Client: Here is the target, a DUF4286 family protein from Chitinophagaceae: MLIYNITMQAEWQIHDAWLLWMYETYLPYAMESGCFEKYQLVQLLETDDSEGPTYALQLYAQSKADYNRYLELYLPQIEHQSLEKWEGSLVSFATLMQVVE

And the starting antibody Fv, numbered sequentially along each chain: VH: DVQLQESGPSLVKPSQTLSLTCSVTGDSIEYMKLSWIRKFPGNRLEYMGYVLNERFTKYNPSLKSRISITRDTSKNQYYLDLNSVTTEDTATYYCANGSLRYWGQGTLVTVSA VL: DIVLTQSPATLSVTPGNSVSLSCRASQSIDGLLHWYQQKSHESPRLLIKAADERMSGIPSRFSGSGSGTDFTLSINSVETEDFGMYFCQQSYRGNRTFGGGTKLEIK

How does it sit?

Consultant: Every structure and outcome here is a computational prediction, not an assay result. The heavy chain covers the target's Leu20–Glu32 helical stretch and Glu37–Tyr39 strand. The light chain meets target Glu32, Gly34, Asp66 and Arg69.

Client: Heavy-chain Tyr50 lies against target Glu32 and hydrogen-bonds to it. Does Tyr50Lys favour binding or disfavour it?

Consultant: The prediction strongly disfavours it. No reliable pose emerges. Lysine complements the charge, but probably cannot replace the ring's flat surface.

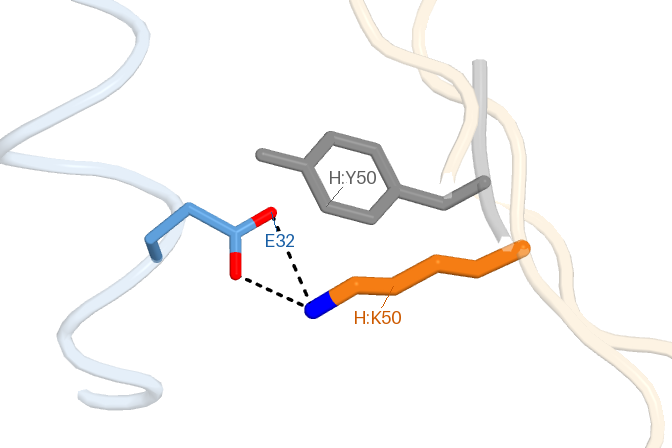
Heavy-chain Tyr50Lys beside Glu32, with the old side chain gray, the new orange and the target blue. These views use one predicted model apiece and draw its polar contacts as dashes; a bond that most other predictions lack is treated as absent in the text.

Client: Does heavy-chain Tyr31Trp/Phe56Asn/Asn97Arg/Ser99Ala weaken the interaction? Tyr31 touches target Tyr39 and Gln40, Phe56 touches Pro28, and Asn97 and Ser99 hydrogen-bond to Glu37.

Consultant: Yes, the predicted interaction weakens greatly. Asn56 gains a bond to target Tyr23's backbone, but Arg97 and Ala99 give up the Glu37 bonds, a plausible cause.

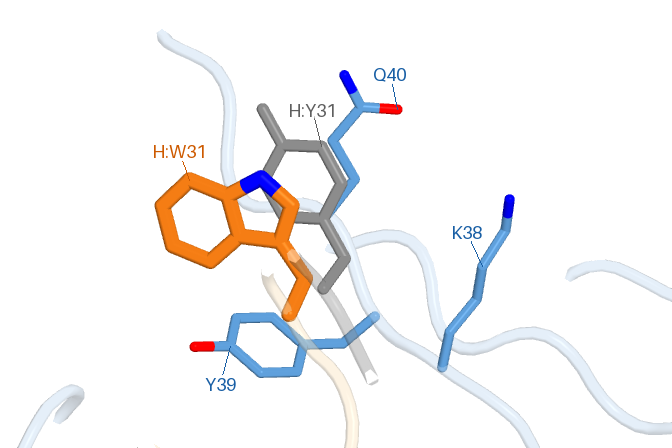
Heavy-chain Tyr31Trp with target Lys38, Tyr39 and Gln40.

Client: Is heavy-chain Ser99Thr, at that same Glu37 contact, predicted to bind more strongly?

Consultant: Yes, it appears to, and becomes the current lead. Threonine keeps the hydrogen bond and nestles against target Gly34 and Glu37, probably through its extra methyl.

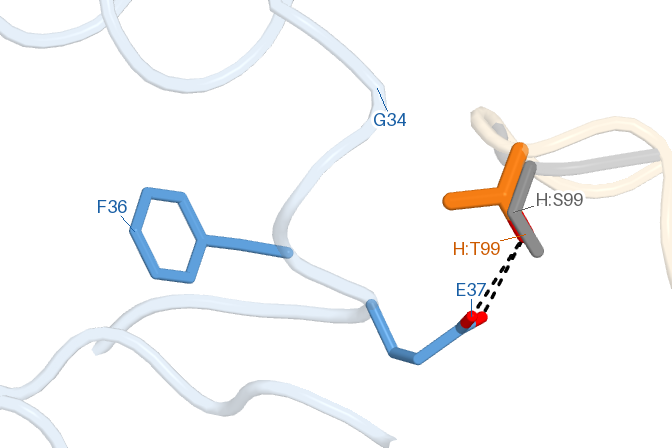
Heavy-chain Ser99Thr with target Gly34, Phe36 and Glu37.

Client: Would heavy-chain Leu52Ala/Asn53Ser/Asn97His/Tyr102Asn hurt? Leu52 rests on target Leu27, Pro28, Met31 and Tyr39. Asn53 grazes Tyr23 and Tyr39, while Asn97 bonds to Glu37 and Tyr102 brushes it.

Consultant: Yes, it's predicted to hurt badly, leaving no dependable pose. Shrinking Leu52 may uncover that hydrophobic patch, though no replacement is isolated.

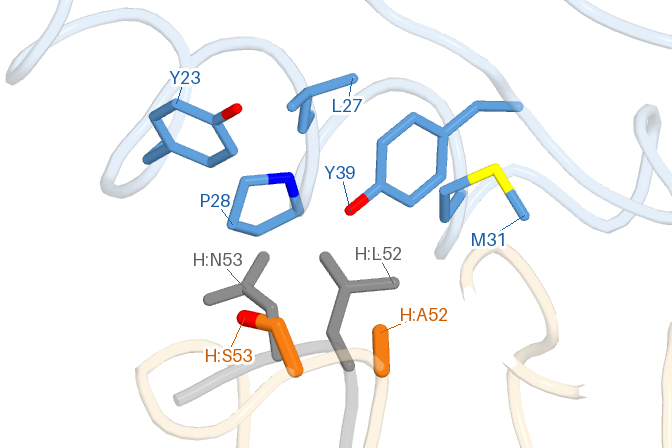
Heavy-chain Leu52Ala/Asn53Ser overlaid on the earlier pose, with target Tyr23, Leu27, Pro28, Met31 and Tyr39.

Client: Does binding get worse or better with heavy-chain Tyr50Gln/Arg101Leu plus light-chain Leu32Phe/Glu53Lys? Tyr50 holds target Glu32, Arg101 touches Gln62, Leu32 skims Arg69 and Tyr74, and Glu53 pairs with Arg69.

Consultant: Much worse, by prediction, with no convincing pose. Losing the Tyr50 ring again is suspect, as is putting lysine near target Arg69.

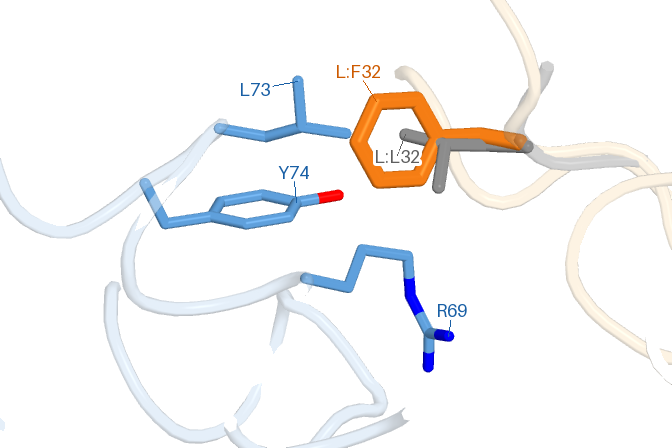
Light-chain Leu32Phe overlaid on the earlier pose, with target Arg69, Leu73 and Tyr74.

Client: Does heavy-chain Lys33Met plus light-chain Ser91Asn favour binding? Lys33 leans on target Met31; Ser91 has no lasting contact.

Consultant: The modelling favours it, and both join the current lead. Met33 keeps the Met31 contact without a charge, and Asn91 hydrogen-bonds to the backbone of target Glu32 and Ser33. Either could explain the gain.

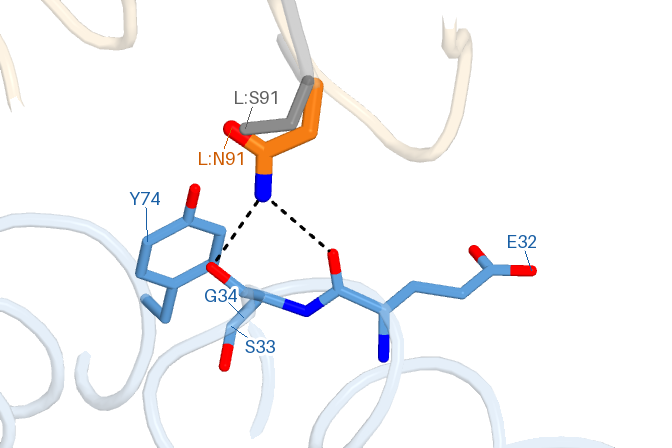
Light-chain Ser91Asn with target Glu32, Ser33, Gly34 and Tyr74.

Client: Does heavy-chain Tyr31Asn/Asn53His plus light-chain Glu53Gly/Arg96Gly weaken things? Tyr31 and Asn53 adjoin target Tyr39, Glu53 pairs with Arg69, and Arg96 bonds to Glu32's backbone.

Consultant: No, the predicted interaction is essentially unaffected. The glycines lose their contacts, perhaps offset by His53 bonding to target Tyr23's backbone.

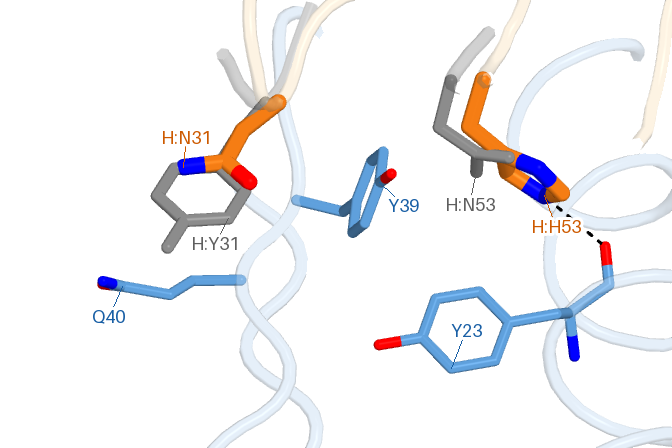
Heavy-chain Tyr31Asn/Asn53His with target Tyr23, Tyr39 and Gln40.

Client: Is heavy-chain Tyr31Gly/Phe56Ala plus light-chain Asp30Gln/Tyr92Trp predicted to bind more strongly? Tyr31 touches target Tyr39 and Gln40, Phe56 covers Glu24 and Pro28, Asp30 grazes Leu73, and Tyr92 makes no stable contact.

Consultant: Yes, it appears stronger, and becomes the current lead. Gly31 keeps the backbone bond to target Tyr39, Ala56 still meets Pro28, Gln30 sits clear, and Trp92 brushes Leu73 and Tyr74. Less bulk may let the heavy chain settle, as its Asn53 now rests against Tyr23 and Arg55 against Leu20, but the credit cannot be divided.

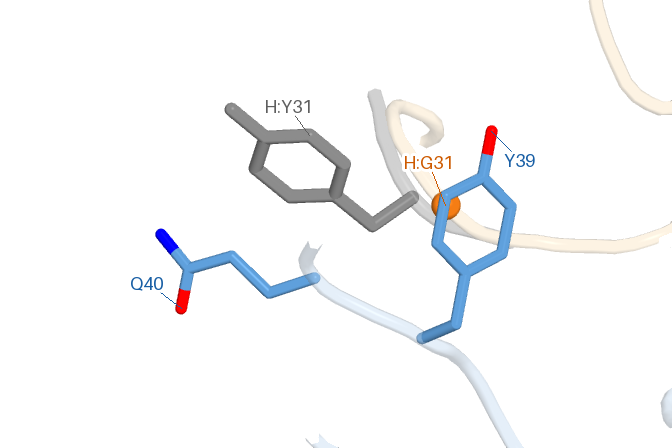
Heavy-chain Tyr31Gly with target Tyr39 and Gln40.

Client: Light-chain Arg93 has no persistent contact. Would Arg93Met hurt?

Consultant: No, no real effect is predicted. Methionine doesn't engage the target either.

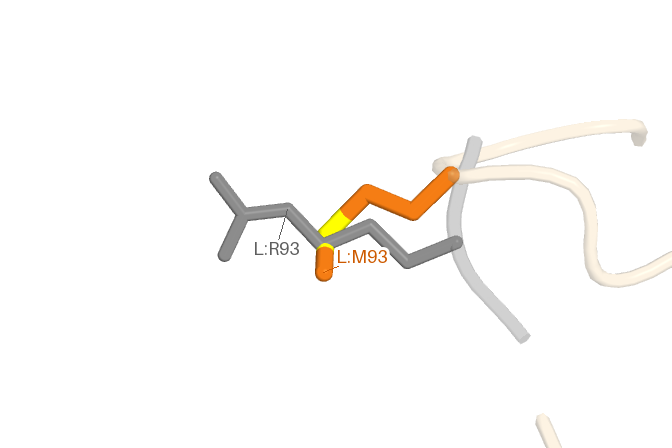
Light-chain Arg93Met, with no target residue close enough to draw.

Client: Worse or better with heavy-chain Asp27Glu/Tyr50His? Asp27 pairs with target Lys38, and Tyr50 with Glu32.

Consultant: Most likely neither, computationally. Glu27 keeps the salt bridge, and His50 both touches and hydrogen-bonds to Glu32, suggesting another polar ring can serve.

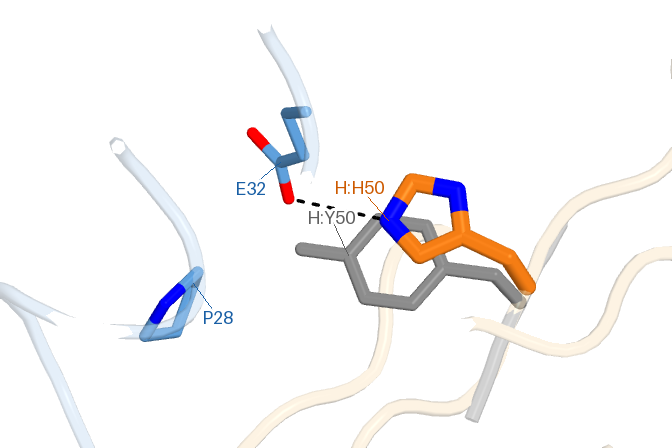
Heavy-chain Tyr50His with target Pro28 and Glu32.

Client: Does heavy-chain Arg101Lys plus light-chain Leu32Glu/Arg93Met/Asn95Gln favour binding? Arg101 engages target Glu37 and Gln62, Leu32 touches Arg69, and the others sit clear.

Consultant: The prediction leans neither way. Light-chain Glu32 gains a salt bridge to target Arg69 and a hydrogen bond to Tyr74, while Lys101 loses Glu37. These may cancel.

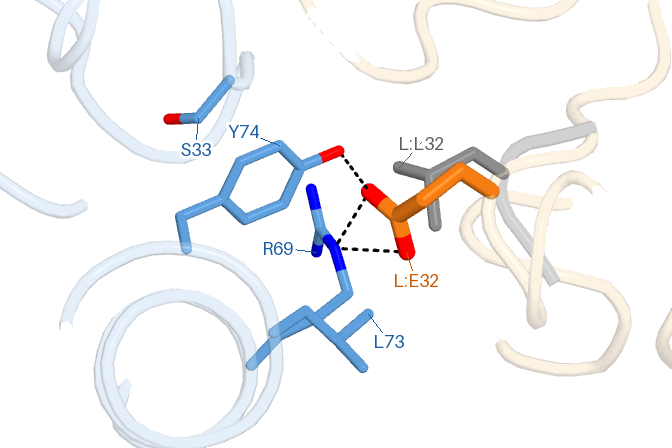
Light-chain Leu32Glu with target Ser33, Arg69, Leu73 and Tyr74.

Client: Heavy-chain Leu34 lacks a regular contact. Does Leu34Trp weaken the interaction?

Consultant: No, it's modelled as essentially unchanged. Tryptophan also stays off the target, though some contacts shift elsewhere.

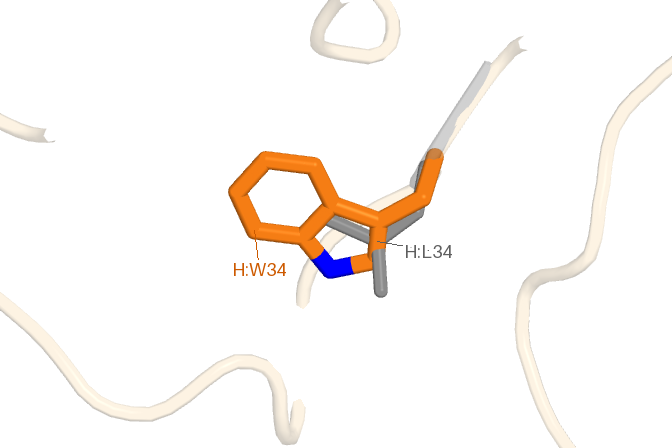
Heavy-chain Leu34Trp, with no target residue in drawing range.

Client: Is heavy-chain Met32Leu/Arg55Asp predicted to bind more strongly? Met32 skims target Glu37 and Lys38; Arg55 lies along Leu20 and Tyr23 and pairs with Glu24.

Consultant: No, it appears comparable. Leu32 leans on Lys38, while Asp55 trades the salt bridge for a like charge beside Glu24. The contacts don't readily explain that tolerance.

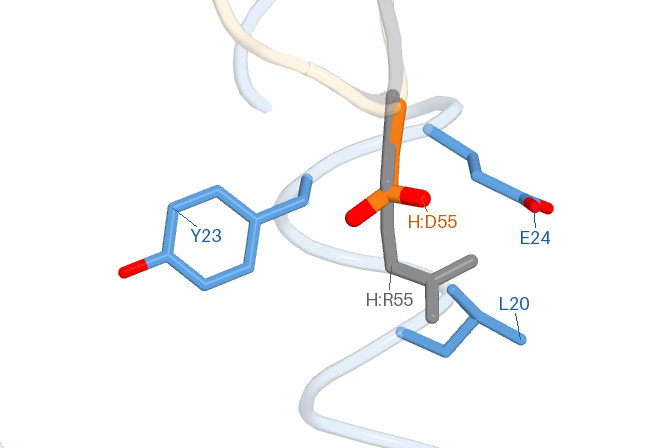
Heavy-chain Arg55Asp with target Leu20, Tyr23 and Glu24.

Client: Would heavy-chain Gly31Ala/Leu52Tyr plus light-chain Leu32Gln/Glu53Ala hurt? Gly31 bonds to target Tyr39, Leu52 covers the patch around Met31, and Leu32 and Glu53 meet Arg69.

Consultant: Yes, it's predicted to hurt considerably. Tyr52 hydrogen-bonds to Tyr39 but loses Met31, and both light-chain replacements let go of Arg69. The other positions have tolerated changes, so an oversized Tyr52 is my suspect.

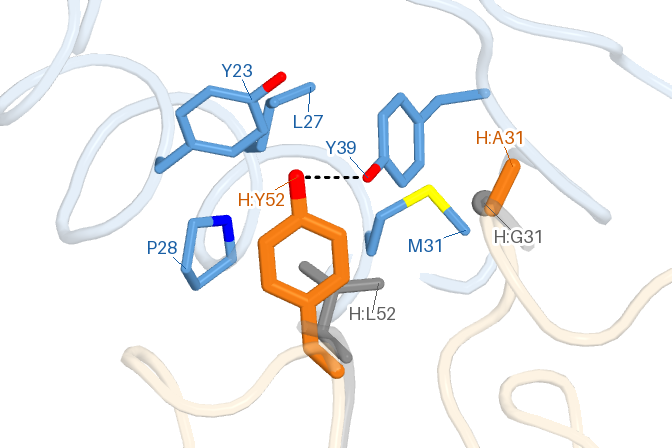
Heavy-chain Gly31Ala/Leu52Tyr with target Tyr23, Leu27, Pro28, Met31 and Tyr39.

Client: Worse or better with heavy-chain Glu30Pro plus light-chain Lys49Asp/Glu53Met/Asn91Arg? Glu30 grazes target Tyr39, Lys49 bonds to Gly34 and Asp66, Glu53 to Arg69, and Asn91 to Glu32 and Ser33.

Consultant: Neither, the prediction suggests. Those light-chain bonds go, but Met53 touches target Ala65 and heavy-chain Arg101 pairs with Asp66, possibly compensating.

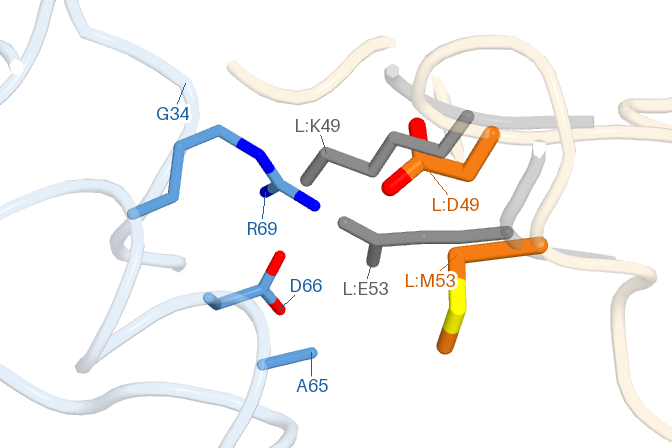
Light-chain Lys49Asp/Glu53Met with target Gly34, Ala65, Asp66 and Arg69.

Client: Does heavy-chain Arg101Lys alone favour or disfavour binding, given arginine's contacts with target Glu37 and Gln62?

Consultant: Neither, in the model. Lysine keeps only the Gln62 hydrogen bond, so this salt bridge to Glu37 seems dispensable.

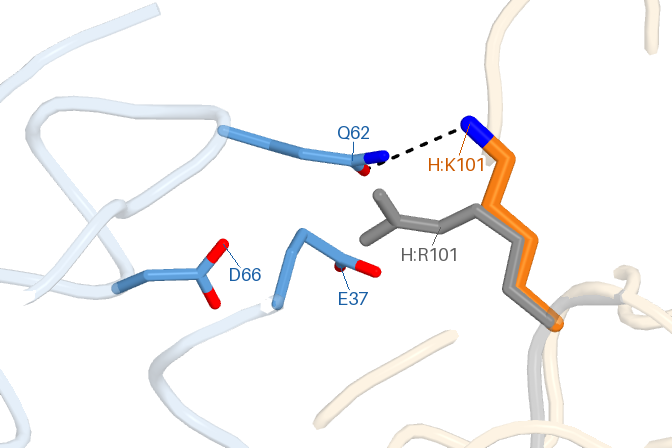
Heavy-chain Arg101Lys with target Glu37, Gln62 and Asp66.

Client: Which design comes out best?

Consultant: The one with heavy-chain Tyr31Gly/Lys33Met/Phe56Ala/Ser99Thr and light-chain Asp30Gln/Ser91Asn/Tyr92Trp. It is predicted to bind far better than the start, with a confidently modelled interface.

Its sequence: VH: DVQLQESGPSLVKPSQTLSLTCSVTGDSIEGMMLSWIRKFPGNRLEYMGYVLNERATKYNPSLKSRISITRDTSKNQYYLDLNSVTTEDTATYYCANGTLRYWGQGTLVTVSA VL: DIVLTQSPATLSVTPGNSVSLSCRASQSIQGLLHWYQQKSHESPRLLIKAADERMSGIPSRFSGSGSGTDFTLSINSVETEDFGMYFCQQNWRGNRTFGGGTKLEIK

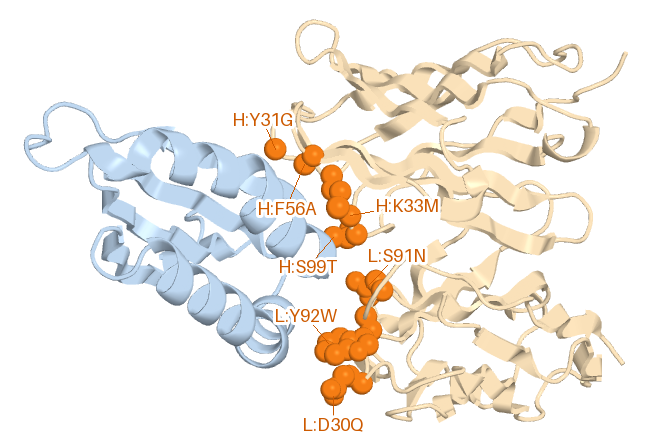
The final complex, with the target pale blue, the binder pale orange and the changed side chains as orange spheres.

Client: So what does this target want?

Consultant: The predictions favour a polar ring, tyrosine or histidine, at heavy-chain 50 against target Glu32, and leucine at heavy-chain 52 on the Leu27, Pro28, Met31 and Tyr39 patch. Target Glu37 suits compact hydrogen-bond donors: heavy-chain Asn97 and Thr99, with threonine preferred to serine. Heavy-chain 31 bonds to target Tyr39 through its backbone, so glycine suffices.

Heavy-chain Met33 and Ala56 and light-chain Asn91 belong to favoured combinations, though none is isolated. The salt bridges to target Glu24, Asp66 and Arg69 look more negotiable.

Avoid lysine at heavy-chain 50. On evidence from combined replacements only, also avoid glutamine there, shrinking or enlarging heavy-chain Leu52, and giving up the Glu37 hydrogen bonds.